# Side-chain replacements in a minibinder against a Cetobacterium glutaredoxin family protein

An arginine stood out in a loop of the target, a glutaredoxin family protein from Cetobacterium. Around it, the site offered further loops and a helical patch that mixed glutamates with hydrophobic side chains. The binder was an 80-residue miniprotein. All structures and outcomes here were computed rather than measured, and real binding may differ.

Target sequence: MKIILFTLPTCKYCIPAKELLNDRKDIKIINLESHEELAIKYGIRSVPTLIEERCNEFKSYVGLDQIQEFIKKNTYSKPCCKDN

Starting binder sequence: SQFFMAFRLKKSGKIFSMSFDPEMSERETRRRFRNFLNRIRRAVRNSPELRREFRRSLRMIRRNFRRDFRDYLKEKKALQ

The predicted pose of the binder on its target:
Amino acid sequence: MKIILFTLPTCKYCIPAKELLNDRKDIKIINLESHEELAIKYGIRSVPTLIEERCNEFKSYVGLDQIQEFIKKNTYSKPCCKDN
Amino acid sequence: SQFFMAFRLKKSGKIFSMSFDPEMSERETRRRFRNFLNRIRRAVRNSPELRREFRRSLRMIRRNFRRDFRDYLKEKKALQ
């Protein structure tokens, strides 16, 4: 399972998004300016956006409100596999 | 949220992107979109193949911008 937070340097709301996720070591933070191919892959239309990818499927959490929902719902990363 | 849009030329693999400040006016964002299209137009200027691909994609790019910008404006008004 991969968890990615997409950001931009000029993004004011990306700072509080990073702070909400500060204690999570399983989350990769990516600057879209240097990884535009990933923006195409995940269909990123705004930042901050968190992507949870598992077994070739992904879910998007767009903005601070949805990222807070992710935190409440999924507090731990899991190995990517068939068993849940 | 900050608006973001990207477009990839499949034949070259080159990607173009734009974003804009949440505080920009609708007029400024439309100008920024036109400048985005002009950057692509300039980059394909010397390749008839890439110019053809861009021209065929232009309707979709404009449609996607209109839809995504409309959604963005709805979110912005809801936060006021």

In the starting model, the target's Arg45 formed salt bridges with Asp68 and Asp71 of the binder's second helix, with the binder's Arg67 nearby. The binder's Gln2 and Phe4 made backbone hydrogen bonds to the target's Val47 and Arg45, while its Ile15 and Ser17 faced the helical patch. Each step altered the best design so far, called the current lead, and was compared with it.

## Step 1: Gln2Ser + Phe4Arg

The Gln2Ser + Phe4Arg variant was predicted to bind far less tightly than the starting design, and was set aside. Gln2, in the binder's N-terminal loop, had hydrogen-bonded to the target's Thr10, and Phe4, in the first strand, had rested against the target's Leu32 and Ala39. The variant had no reliable bound arrangement. A charge on that hydrophobic surface was a plausible cause, but the two replacements could not be judged separately.

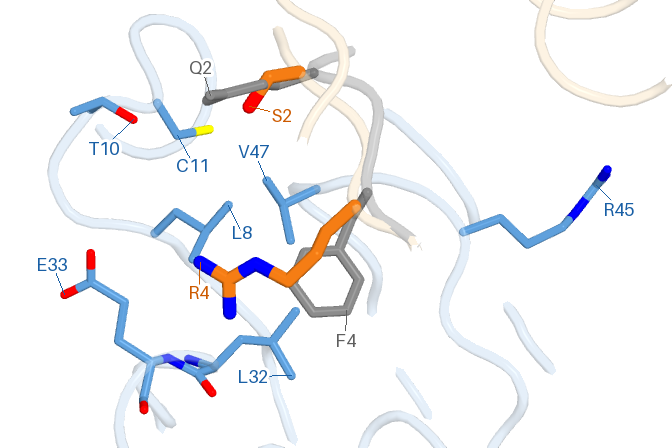
Gln2Ser + Phe4Arg laid onto the earlier design's pose near the target's Thr10, Leu32, Arg45 and Val47, with old side chains gray, new ones orange and target residues blue. In every panel, a dashed line is a polar contact in that particular model; the discussion ignores those that don't recur across predictions.

## Step 2: Gln2Thr

With Gln2Thr, the modelled binder held the target more firmly, and it became the current lead. Threonine gave up the hydrogen bond to the target's Thr10, but kept the backbone bond to Val47 and added packing against that valine. Its short, β-branched side chain probably suited this spot better than a long, flexible amide.

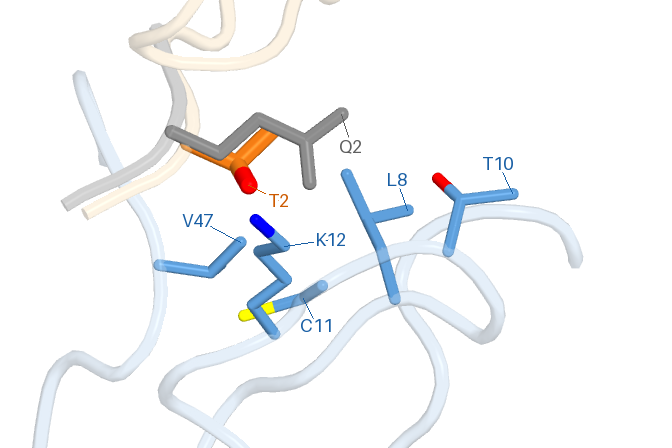
Gln2Thr beside the target's Thr10, Cys11 and Val47.

## Step 3: Ile15Val

For Ile15Val, the prediction was reduced binding, so isoleucine stayed. From the binder's second strand, Ile15 had lain against the target's Glu36, Glu37 and Ile40. Valine, one carbon smaller, still met the glutamates but no longer reached Ile40. The lost hydrophobic contact was the likely cost.

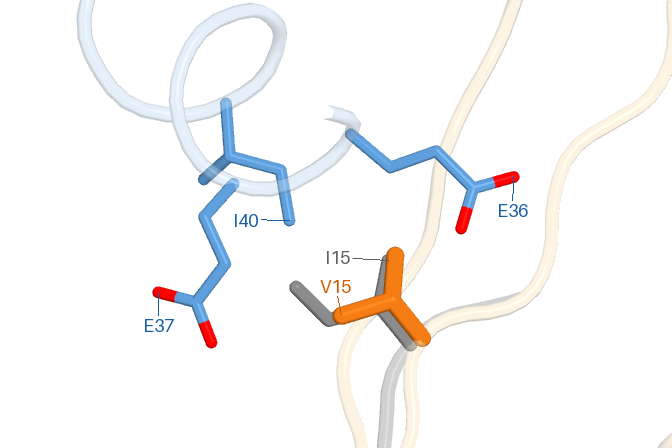
Ile15Val with the target's Glu36, Glu37 and Ile40.

## Step 4: Ser17Leu

Under Ser17Leu, predicted binding suffered severely, and the replacement was dropped. Ser17, also in the second strand, had fitted against the target's Glu36 and hydrogen-bonded to it. With leucine, no dependable complex emerged. The larger side chain could not make that bond and may also have crowded the glutamate.

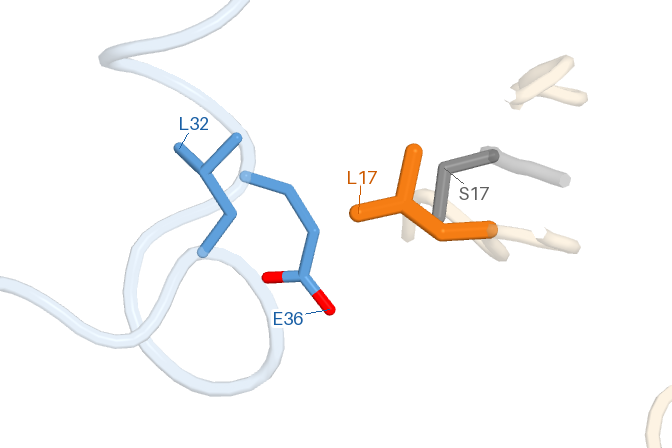
Ser17Leu near the target's Leu32 and Glu36.

## Step 5: Glu23Lys

The computed binding of Glu23Lys was weaker than that of the current lead, which was retained. Glu23, in a binder loop, had formed a salt bridge with the target's Lys12. The replacement put two positive groups close together, presumably turning attraction into repulsion.

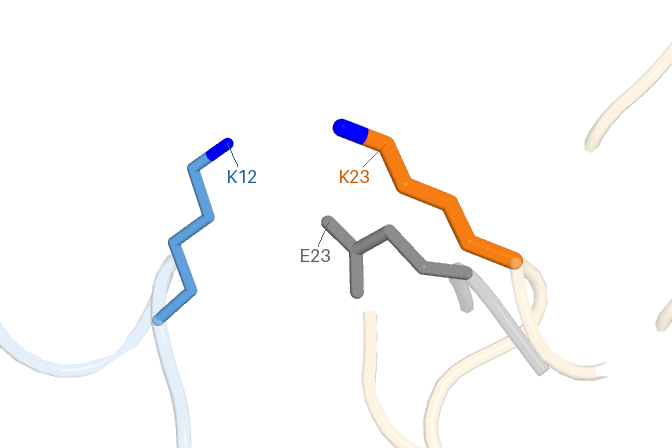
Glu23Lys beside the target's Lys12.

## Step 6: Pro22Ser

Taken alone, Pro22Ser was expected to bind about as tightly as the current lead, and it was not adopted. The proline, in the same loop, had leaned on the target's Tyr13, whereas serine only grazed the ring. That packing apparently contributed little.

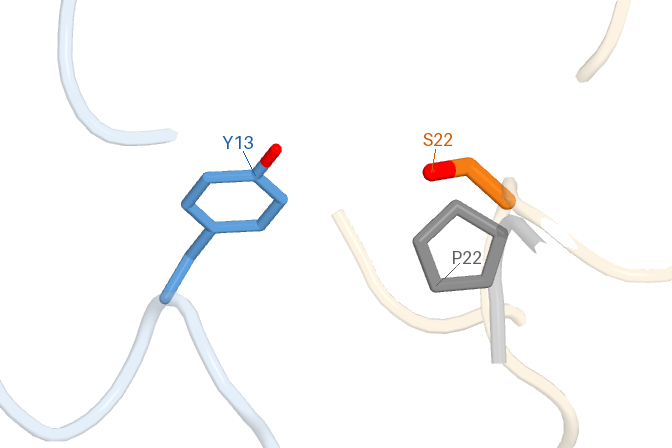
Pro22Ser beside the target's Tyr13.

## Step 7: Phe7Ile

With Phe7Ile, the binder was predicted to hold the target less firmly, so phenylalanine remained. Both side chains at this first-strand position made only glancing contact with the target's Ile40. The contacts did not explain the loss.

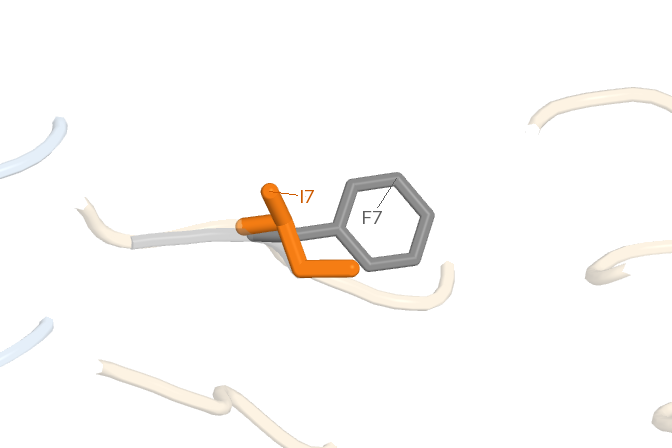
Ile7 and the Phe7 it replaced, with no target residue close enough to be drawn.

## Step 8: Ser1Gln

Ser1Gln enhanced predicted binding and became the current lead. The N-terminal serine had only brushed the target around Tyr13, Ser46 and Val47. Glutamine settled against Ser46 and hydrogen-bonded to it, which probably steadied the end of the chain. Elsewhere, the binder's Arg67 took over from Asp68 in packing against the target's Arg45.

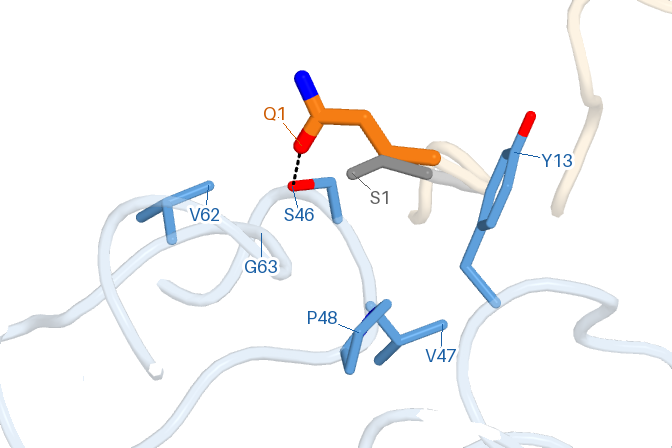
Ser1Gln among the target's Tyr13, Ser46 and Val47.

## Step 9: Glu23Leu

Glu23Leu left modelled binding essentially unaffected and was not kept. The salt bridge to the target's Lys12 disappeared, and leucine found no lasting contact in its place. Read with step 5, this suggested that the bridge was dispensable and that lysine had done its harm by repulsion. Exposed salt bridges often yield little, because water solvates the separate charges well.

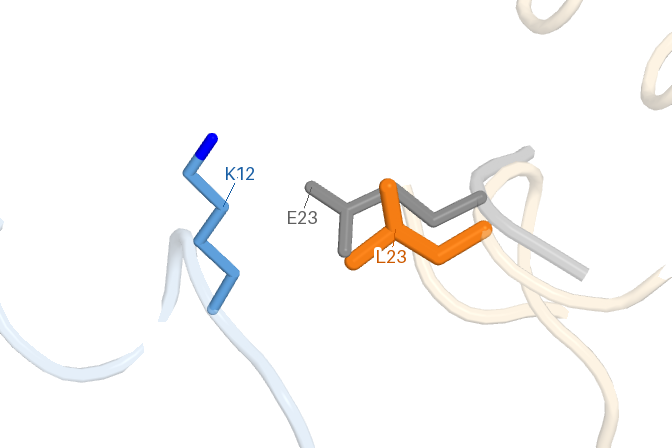
Glu23Leu near the target's Lys12.

## Step 10: Asp68Ser

The predicted binding of Asp68Ser was on par with that of the current lead, so aspartate stayed. In this lead, Asp68 of the second helix had only skimmed the target's Arg45. Serine made a hydrogen bond to the arginine, perhaps just enough to offset the removal of a nearby negative charge.

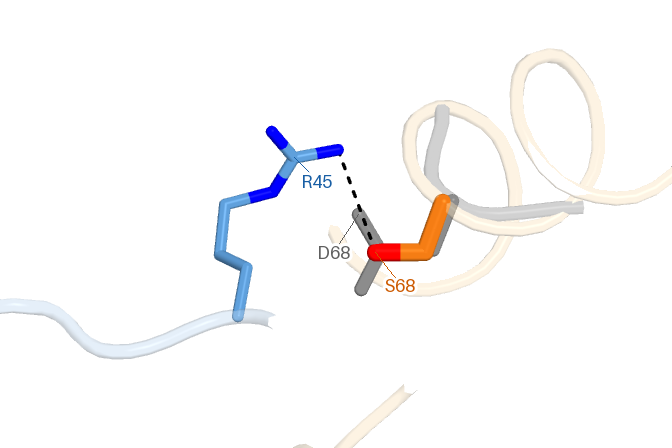
Asp68Ser beside the target's Arg45.

## Step 11: Gln1Ser + Thr29Val

The Gln1Ser + Thr29Val variant was expected to bind more tightly, and it became the current lead. Restoring serine surrendered the hydrogen bond and packing at the target's Ser46. Position 29, in the binder's first helix, had no persistent target contact as either residue, so the contacts did not account for the gain.

This design differed from the lead of step 2 only by Thr29Val, which pointed indirectly to the valine. It may have acted through the binder's own fold.

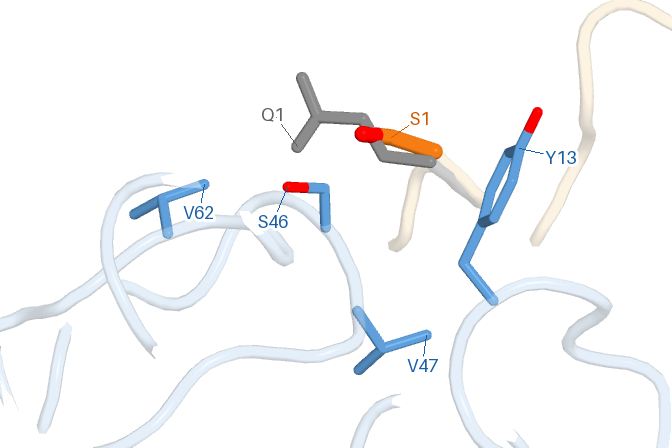
Gln1Ser near the target's Tyr13, Ser46 and Val47.

## Step 12: Phe3Leu

With Phe3Leu, the modelled binder held the target about as firmly as before, and the current lead stood. Both residues, in the first strand, lay at the fringe of the target's Arg45 and Ser46. The aromatic ring seemed to offer little here that leucine could not supply.

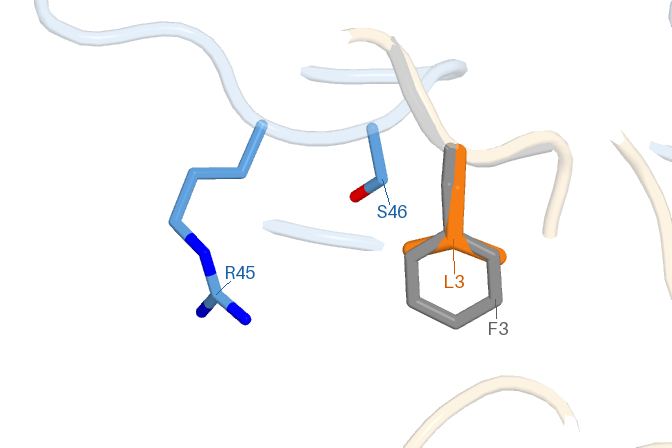
Phe3Leu near the target's Arg45 and Ser46.

## Step 13: Ile15Arg + Ser17Phe

Ile15Arg + Ser17Phe sharply reduced predicted binding and was discarded. Arg15 gained a salt bridge to the target's Glu36 but lost isoleucine's packing, including that against Ile40. Phe17 lacked serine's hydrogen bond to Glu36 and lay against the target's Leu8 and Glu33 instead.

The binder's residues 2 to 4 picked up contacts, while its Ala6 left Ile40. The bulkier pair appeared to have shifted the binder on the site, though neither replacement could be blamed alone.

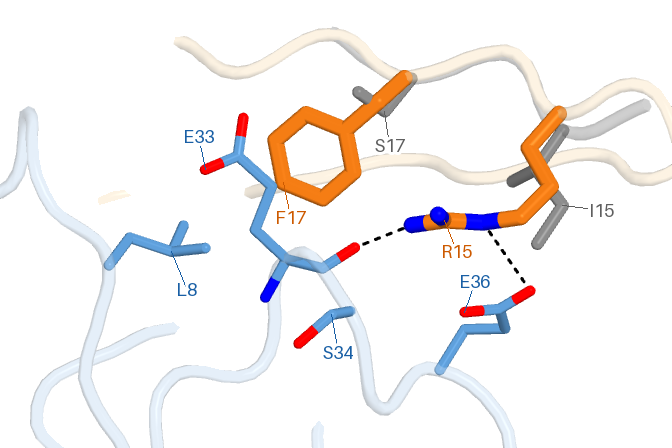
Ile15Arg + Ser17Phe with the target's Leu8, Glu33 and Glu36, the old binder laid onto the new pose.

## Step 14: Thr2Gln + Asn64Glu

With Thr2Gln + Asn64Glu, computed binding suffered, and neither replacement was kept. Gln2 touched the target's Leu8 and hydrogen-bonded to Thr10 and the Cys11 backbone. It kept the backbone bond to Val47 but lost threonine's packing there. Position 64, in the second helix, had no settled target contact before or after. The result agreed with step 2, although the glutamate might have contributed.

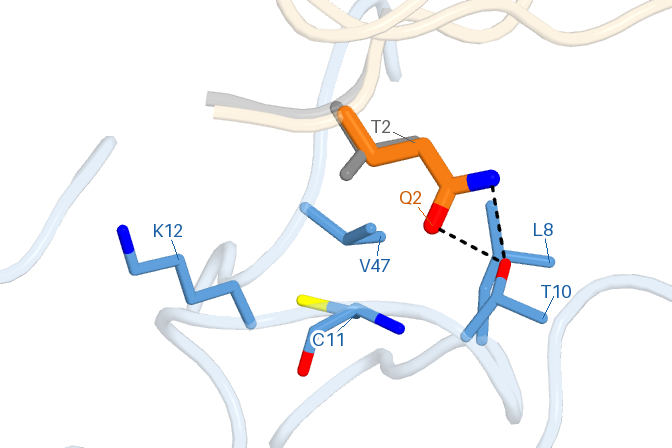
Thr2Gln with the target's Leu8, Thr10, Cys11 and Val47.

## Step 15: Arg67Glu

The modelled binding of Arg67Glu matched that of the current lead, which remained in place. Arg67, in the second helix, had rested against the target's Arg45 despite their like charges, and glutamate formed a salt bridge there instead. The binder's Asn64 also gained contact with Arg45, but Asp71 lost its bridge. The arginine seemed to have exchanged partners without net benefit.

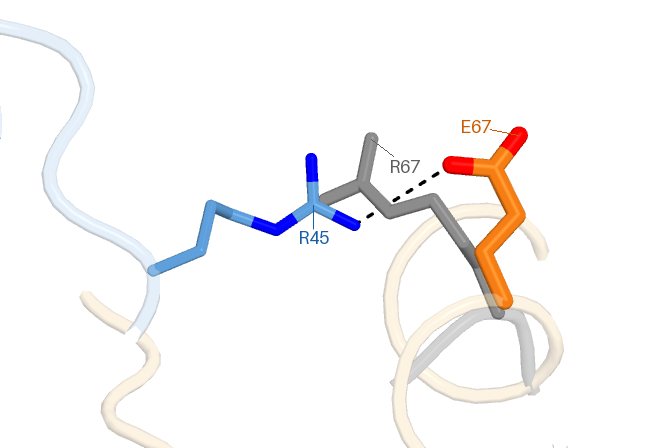
Arg67Glu beside the target's Arg45.

## Step 16: Phe3Leu + Ser17Lys

The Phe3Leu + Ser17Lys variant was predicted to bind far less tightly and was rejected. Leu3 stayed peripheral, as in step 12, where it had been neutral, so lysine was the probable cause. Lys17 replaced serine's hydrogen bond to the target's Glu36 with a salt bridge and also bonded to the Glu33 backbone. These favorable-looking contacts did not explain the loss, but steps 4 and 13 likewise suggested that large side chains fitted poorly here.

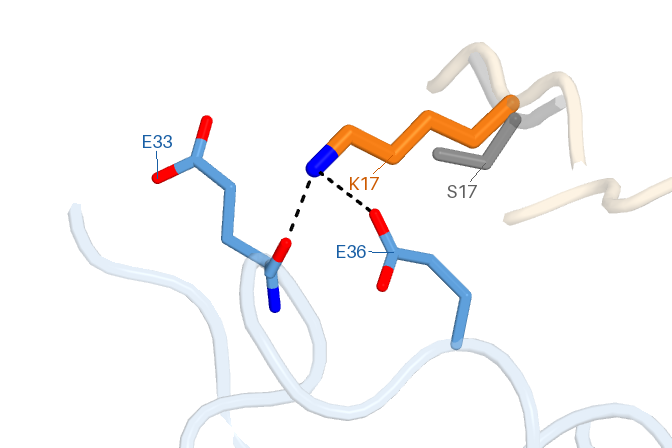
Ser17Lys with the target's Glu33 and Glu36.

## Step 17: Ser1Tyr

With Ser1Tyr, the binder was computed to hold the target less firmly, so serine stayed. Tyrosine traded serine's faint contacts for packing against the target's Ser46, but lacked the hydrogen bond glutamine had made in step 8. Packing alone was apparently insufficient there, though the reason for an actual loss was unclear.

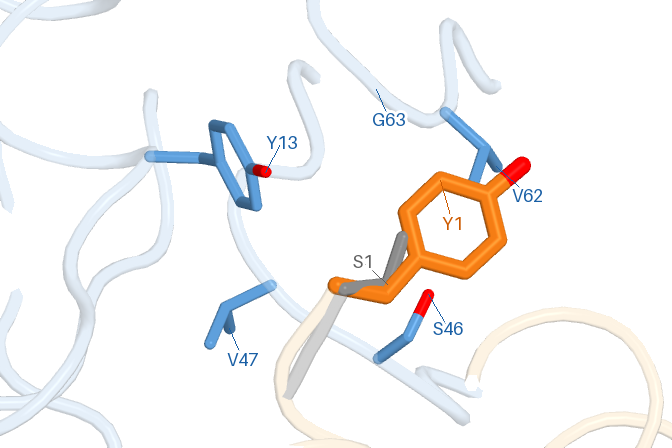
Ser1Tyr near the target's Tyr13, Ser46 and Val47.

## Step 18: Thr2Gln + Asp68Asn

Thr2Gln + Asp68Asn reduced predicted binding and was not carried forward. Gln2 again reached toward the target's Leu8, Thr10 and Cys11 at the expense of packing against Val47. Asp68, which in this lead formed a salt bridge with the target's Arg45, gave way to an asparagine that only hydrogen-bonded to it. Either change could have mattered, but steps 2 and 10 made glutamine the likelier cause.

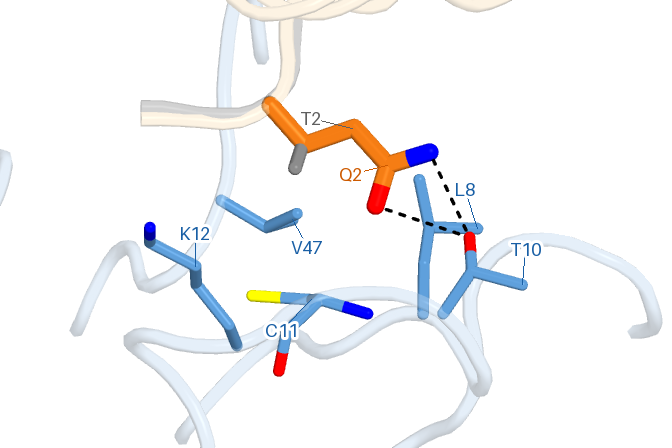
Thr2Gln beside the target's Leu8, Thr10, Cys11 and Val47.

## The final design

The best design was the lead from step 11, which differed from the start by Gln2Thr + Thr29Val. It was predicted to bind far better than the starting binder, with a confidently modelled interface.

Final binder sequence: STFFMAFRLKKSGKIFSMSFDPEMSEREVRRRFRNFLNRIRRAVRNSPELRREFRRSLRMIRRNFRRDFRDYLKEKKALQ

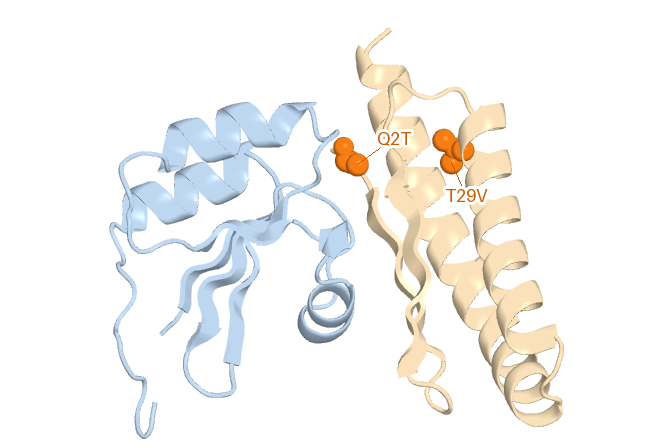
The final complex, with the target pale blue, the binder pale orange and the side chains that differ from the start as orange spheres.

## What this target wants from a binder

The predictions favored a binder whose N-terminal segment made backbone hydrogen bonds to the target's Val47 and Arg45. Position 2 did best with threonine, compact and close against Val47. Phe4 covered the target's Leu8, Leu32 and Ala39, and a hydrophobic residue seemed the safer choice there, although the position was never varied alone.

On the target's helical patch, the predictions favored isoleucine at binder position 15, long enough to reach Ile40 alongside the binder's Ala6 and Arg8. At position 17 they favored a small hydrogen-bonding serine facing Glu36. Phe7 and Val29 were also preferred, for reasons the contacts did not reveal.

The binder's Asp68 and Asp71 paired with the target's Arg45, but positions 67 and 68 tolerated change, as did 3 and 22. The predictions argued against bulk at position 17, a shorter side chain at 15, tyrosine at 1 and a positive charge at 23, opposite the target's Lys12. Added hydrogen bonds and salt bridges often brought no predicted gain, and a close steric fit appeared to be the better guide.